Mutating a minibinder against an HxlR family regulator

The target was an HxlR family transcriptional regulator from Sulfobacillus.

Target sequence: MESWRDVTCPIQRTAMLFADVYIIMILRDLATGQKRFTELQQAGINPRILSQRLKMLTREGVISRTRFVEKPPRVEYALTPKGLALMPILDALKTFGEKYLPLDDNASSSSSS

Starting binder: QSRAERLRRRLIRIYRRIIRRQQPSEDTDPEVEEVLRAFSPRQLRSLARWYIRNNDNEDSRELRAILDQ

All structures here were modeled rather than measured, so every effect on binding is a prediction.

The first mutant carried I18V, and predicted affinity decreased. Ile18, in the binder's first helix, had rested against Gly33 in a target loop. Valine, one carbon shorter, lost that contact and only grazed the target's Gln34, which suggests that reach mattered in this setting. The starting design remained the baseline.

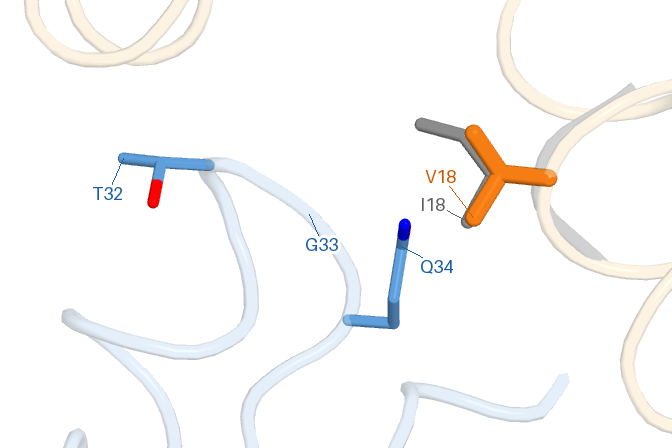
I18V near the target's Thr32, Gly33 and Gln34, with the old side chain in gray, the new one in orange and target residues in blue. The close-ups each come from a single predicted structure, whose polar contacts are dashed; some don't hold up in repeat predictions, and the text doesn't count them.

Q43T and R49E, both in the binder's third helix, were together favored by the calculation. Gln43 had lain against the target's Pro88, and threonine kept that contact while adding a hydrogen bond to the target's Asp91. Arg49 had no steady partner, and glutamate merely brushed Ser113 at the target's C-terminus. The binder's Phe39 also gained contact with Leu84, while its Gln23 left Ser64. A short hydroxyl side chain bonding to a carboxylate is a plausible source of the gain, though neither mutation was tested alone. Both entered the baseline.

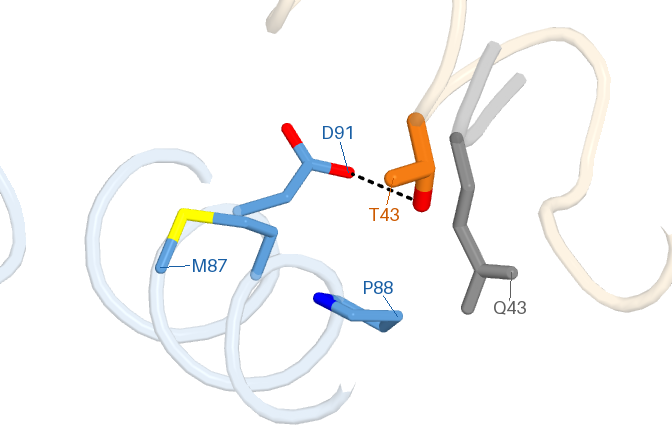
Q43T with the target's Met87, Pro88 and Asp91.

With Q23R, predicted affinity stayed about the same. The binder's Gln23, in the loop after the first helix, only skimmed the target's Ser64, Thr80 and Pro81, and arginine skimmed Ser64 and Thr80 without finding a partner for its charge. Elsewhere, the binder's Gln22 gained a hydrogen bond to Ser64 and its Thr28 lost contact with Pro81. The mutation was not kept.

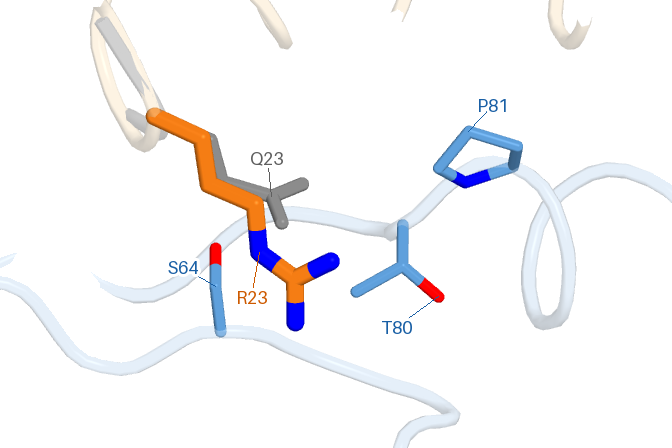
Q23R beside the target's Ser64, Thr80 and Pro81.

A mutant combining T28A, V35I, F39Q and T43Q was far inferior by the score. It could not be placed reliably on the target, so only the old contacts are informative. In the binder's second helix, Thr28 had touched Pro81, and Val35 had met Leu84 and Ala85. Phe39, in the following loop, had covered the target's Leu84, Met87 and Pro88, and Thr43 had bonded to Asp91. Putting a polar glutamine over that hydrophobic patch may have been costly, but the blame cannot be divided. All four mutations were dropped.

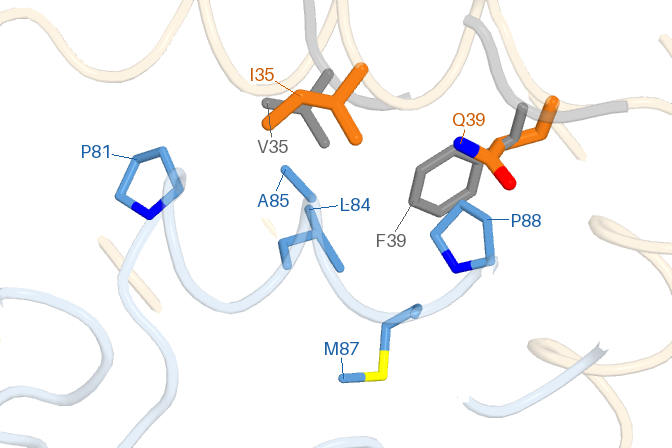
V35I and F39Q with the target's Pro81, Leu84, Ala85, Met87 and Pro88.

The calculation was essentially indifferent to W50F. Trp50, in the binder's third helix, had leaned on the target's Leu90 and Lys94, whereas the smaller phenylalanine ring met Thr32. The binder's Thr43 lost its hydrogen bond to Asp91, and its Gln23 regained Ser64. One set of contacts apparently substituted for another, and tryptophan stayed.

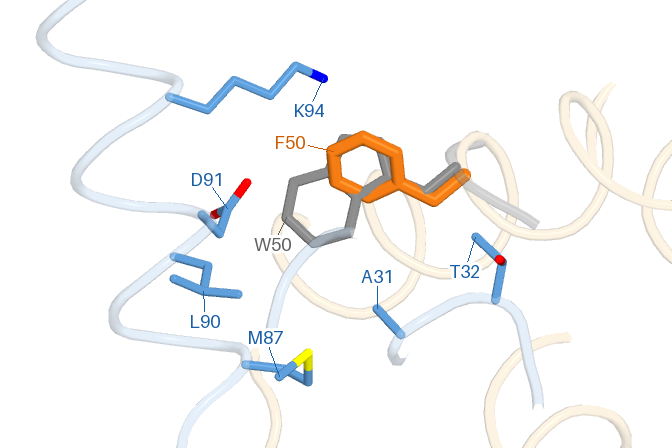
W50F among the target's Ala31, Thr32, Met87, Leu90, Asp91 and Lys94.

Predicted affinity increased with N54Y. Both asparagine and tyrosine, at the end of the binder's third helix, sat against the target's Thr32, and the only added contact was between the binder's Gln23 and the distant Ser64. A broad ring might cover threonine better than a small amide, but the contacts do not really explain the gain. Tyr54 joined the baseline.

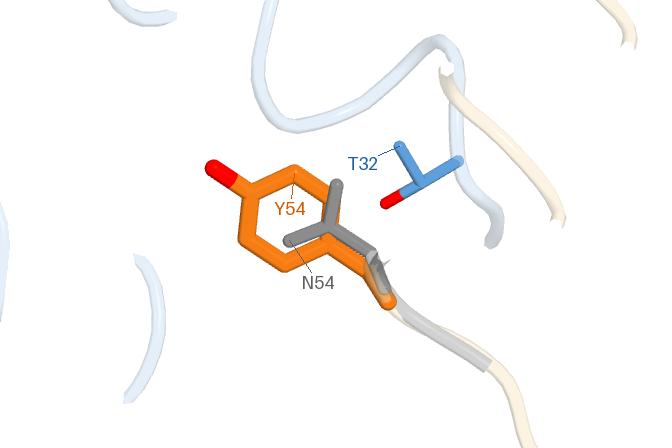
N54Y next to the target's Thr32.

Next came I18M, I19R, R21K and V35L, a combination the calculation disfavored. In the binder's first helix, Met18 settled on the target's Gly33, which Ile18 now only grazed, and Lys21 preserved arginine's contact with Phe68 and salt bridge to Glu76. Ile19 had lain against the target's Leu79 and Pro81; arginine hydrogen-bonded to Ser64 and the Leu79 backbone while touching Thr80 and Pro81. In the second helix, Leu35 added Pro81 to valine's partners. These richer contacts do not account for the decline, although partly burying a charge at position 19 could have carried a cost. The baseline was unchanged.

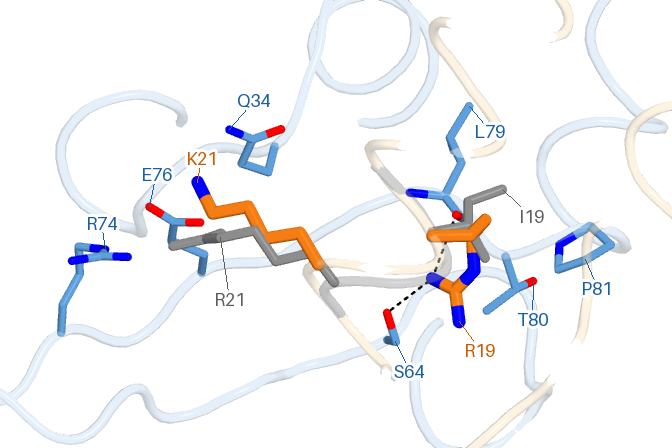
I19R and R21K with the target's Gln34, Ser64, Arg74, Glu76, Leu79, Thr80 and Pro81.

For the mutant with Q22E, E31R, R42Q and Y54I, predicted affinity fell sharply, and no trustworthy model of the complex emerged. Gln22, at the end of the binder's first helix, had hydrogen-bonded to Thr66 and Glu76 on the target's strands and rested on Ala78. The binder's Glu31 had touched Pro81, its Arg42 had lightly met Asp91 and Thr95, and its Tyr54 had covered Thr32. Glutamate cannot donate hydrogen bonds as an amide does and would repel Glu76, making Q22E a reasonable but unproven suspect. Nothing was carried forward.

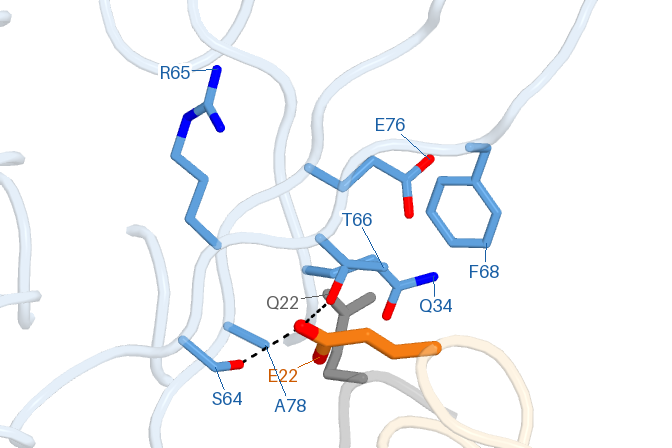
Q22E with target residues including Ser64, Thr66, Phe68, Glu76 and Ala78.

I18F, R21L, Q22T and E31K gave a mutant that was inferior by the score. The binder's Phe18 reached Gly33, and its Lys31 touched Pro81 as glutamate had. Leu21, however, gave up the salt bridge to the target's Glu76 and only brushed Phe68 and Gln34. Thr22 lay against Gln34 and Ala78 and kept the backbone hydrogen bond to Thr66, but lost glutamine's side-chain bonds to Thr66 and Glu76. Leaving Glu76 without either partner may have outweighed the new hydrogen bond from the binder's Gln23 to the Leu79 backbone. The set was discarded.

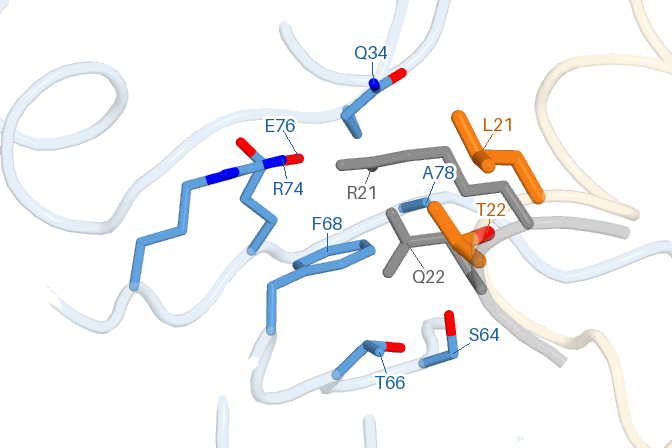
Q22T and R21L with target residues including Gln34, Thr66, Phe68, Arg74, Glu76 and Ala78.

The single mutation Q22H was favored by the calculation. Histidine retained the backbone hydrogen bond to the target's Thr66, the bond to Glu76 and the contact with Ala78. It lost the side-chain bond to Thr66, but its ring now lay against that residue, Gln34 and Phe68. The binder's Gln23 also gained Thr80, while its Tyr51 lost Thr32. A flat ring that can still donate a hydrogen bond seems well suited to this partly aromatic, partly acidic surface. His22 became part of the baseline.

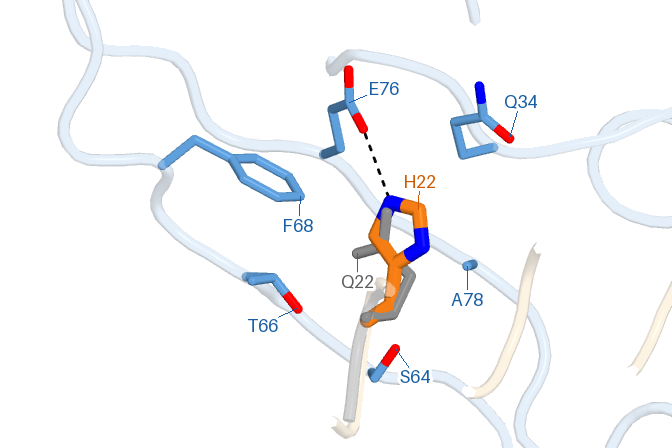
Q22H among the target's Gln34, Ser64, Thr66, Phe68, Glu76 and Ala78.

E58A left predicted affinity roughly where it was. Neither glutamate nor alanine at this position in the binder's fourth helix made lasting contact with the target, so there was little at the interface to change. Glu58 was retained.

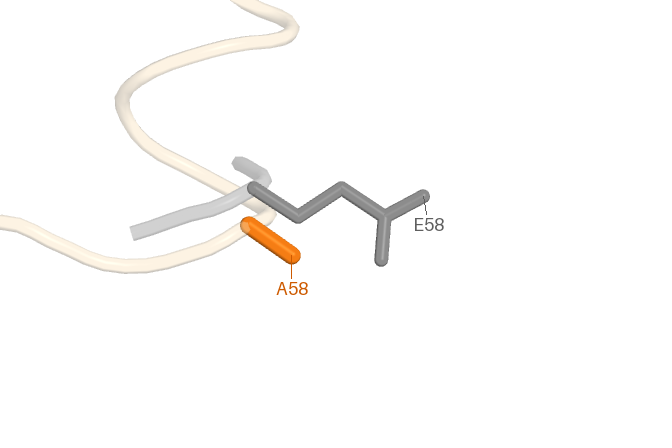
E58A, with no target residue close enough to draw.

S25R was disfavored by the calculation. This position lies in the loop between the binder's first two helices, and neither serine nor arginine engaged the target steadily. The contacts offer no explanation, though an effect on the loop's own shape is possible. Serine stayed.

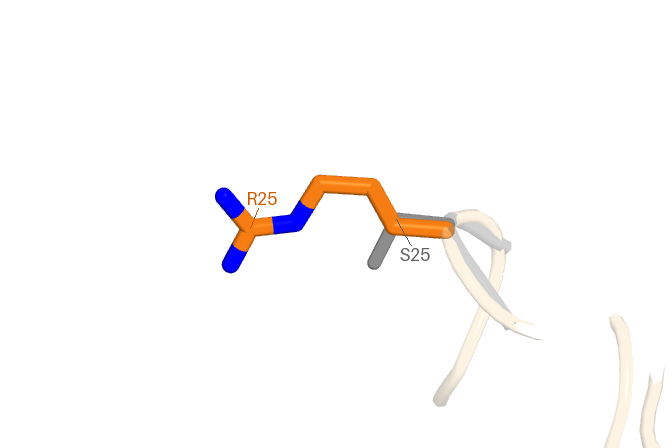
S25R, with no target residue near enough to be shown.

By the score, R53K was neither superior nor inferior. Arg53, in the binder's third helix, had only a glancing contact with the target's Ser113, and lysine had no stable partner. The swap preserved the positive charge and apparently gave up little. It was not adopted.

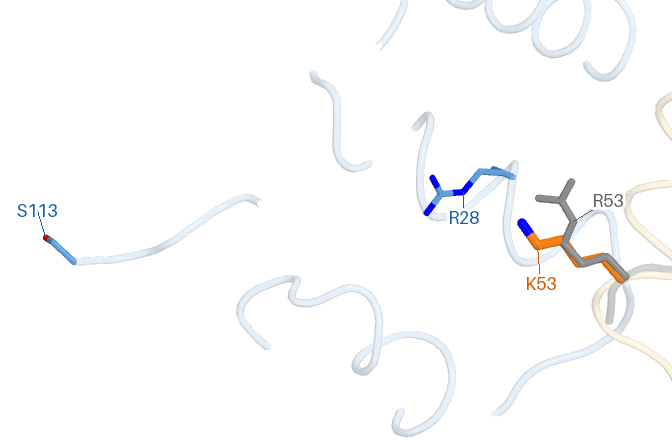
R53K with the target's Arg28 and Ser113.

I18V was then tried on the current baseline, and predicted affinity hardly moved. The binder's Ile18 now only grazed the target's Gly33, Gln34 and Ala78, and valine still grazed the latter two. Unlike in the starting design, there was no firm contact with Gly33 to lose, which may be why the same mutation mattered less. Isoleucine remained.

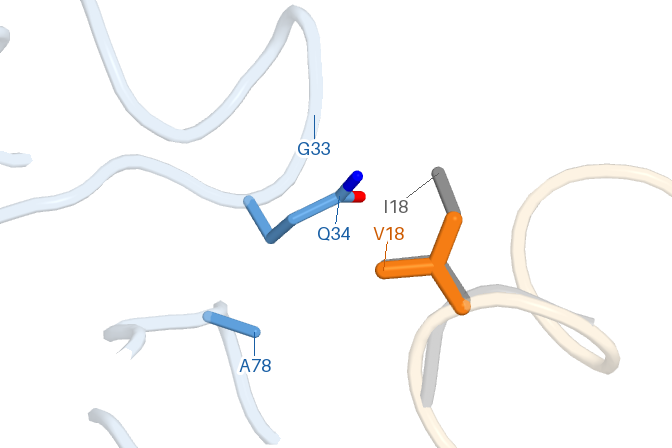
I18V near the target's Gly33, Gln34 and Ala78.

R21H made no appreciable difference to the score. In this baseline's model, the binder's Arg21 lay against the target's Phe68 without a salt bridge to Glu76, and its charge sat close to the target's Arg74. Histidine kept the Phe68 contact and removed the pairing of like charges, to no evident benefit. Arginine was kept.

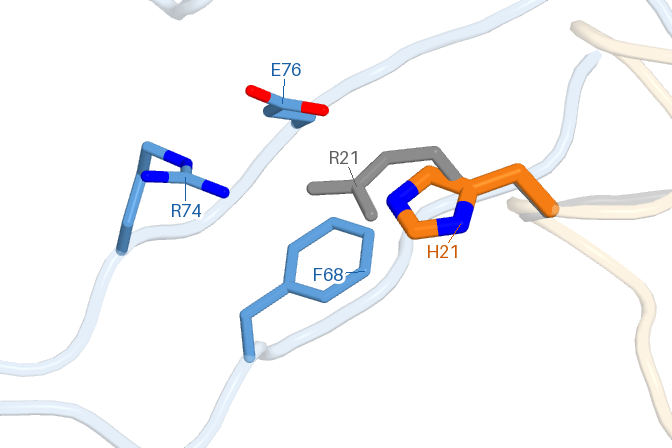
R21H beside the target's Phe68, Arg74 and Glu76.

Predicted affinity rose when V35I, S46T, R53E and Y54R were combined. The binder's Ile35 extended valine's contacts with Leu84 and Ala85 to include Pro81. In the third helix, Thr46 kept serine's hydrogen bond to the target's Asp91 and also pressed against Asp91 and Lys94. Glu53 formed a salt bridge with the target's Arg28, a partner arginine could not have used that way. Arg54 stayed on Thr32 and paired with Asp29, despite lying near Arg28. The binder's Thr43 also gained a backbone hydrogen bond to Asp91, and its Leu47 reached Met87, while its Ile19 lost Leu79. Fuller packing and complementary charges probably helped, but no single mutation can take the credit. All four passed into the baseline.

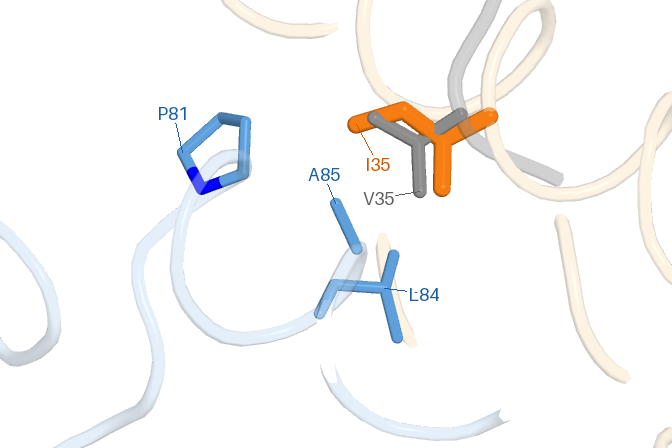
V35I against the target's Pro81, Leu84 and Ala85.

The pair F39A and W50Y was strongly disfavored by the calculation. The binder's Phe39 had covered the target's Leu84, Met87 and Pro88, and alanine held on to none of them. Trp50 had spanned the target's Arg28, Ala31, Leu90 and Lys94, of which tyrosine kept only Arg28. The binder's Arg42 also lost its salt bridge to Asp91 and contact with Thr95, and its Thr43 lost the backbone bond to Asp91. The earlier tolerance of W50F points toward F39A as the larger problem, but that was a different ring on a different baseline. Neither mutation was kept.

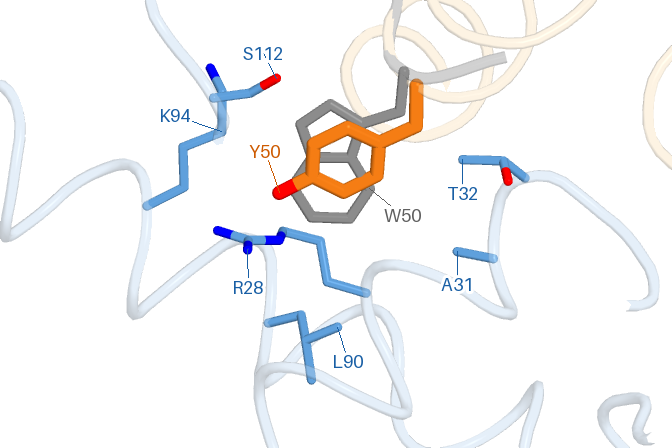
W50Y with the target's Arg28, Ala31, Thr32, Leu90, Lys94 and Ser112.

The best design overall therefore differed from the start by Q22H, V35I, Q43T, S46T, R49E, R53E and N54R. It was far superior to the starting binder by the score, and its interface was modeled with confidence.

Final binder: QSRAERLRRRLIRIYRRIIRRHQPSEDTDPEVEEILRAFSPRTLRTLAEWYIERNDNEDSRELRAILDQ

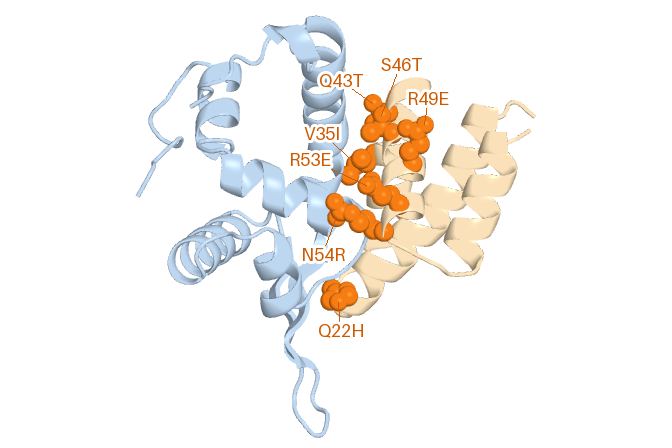
The whole final complex, with the target in pale blue, the binder in pale orange and the side chains that differ from the start as orange spheres.

Against this target, the predictions favor hydrophobic coverage of the stretch from Pro81 to Pro88. The binder supplied it through Ile19, Ile35, Leu36, Phe39 and Leu47, along with Tyr15, which also hydrogen-bonded to the backbone of the target's Ala31. A large aromatic at binder position 39 looks worth preserving, since both mutants that replaced it fared much worse, though each carried other mutations. Position 50 accepted tryptophan or phenylalanine.

Around that patch, the predictions favor matched polar partners. The target's Asp91 was met by arginine at binder position 42 and short hydroxyl side chains at 43 and 46. Its Arg28 and Asp29 were paired with the binder's Glu53 and Arg54. On the target's strands, the best-scoring residue tried at binder position 22 was histidine, which could both lie against Phe68 and bond to Glu76.

The calculations argue against shrinking the aromatics at 39 and 50 together and, more tentatively, against an acid at 22, an arginine at 19 or leaving the target's Glu76 unpartnered. Arginine at binder position 25 was also disfavored, so even a residue away from the interface should be changed with care.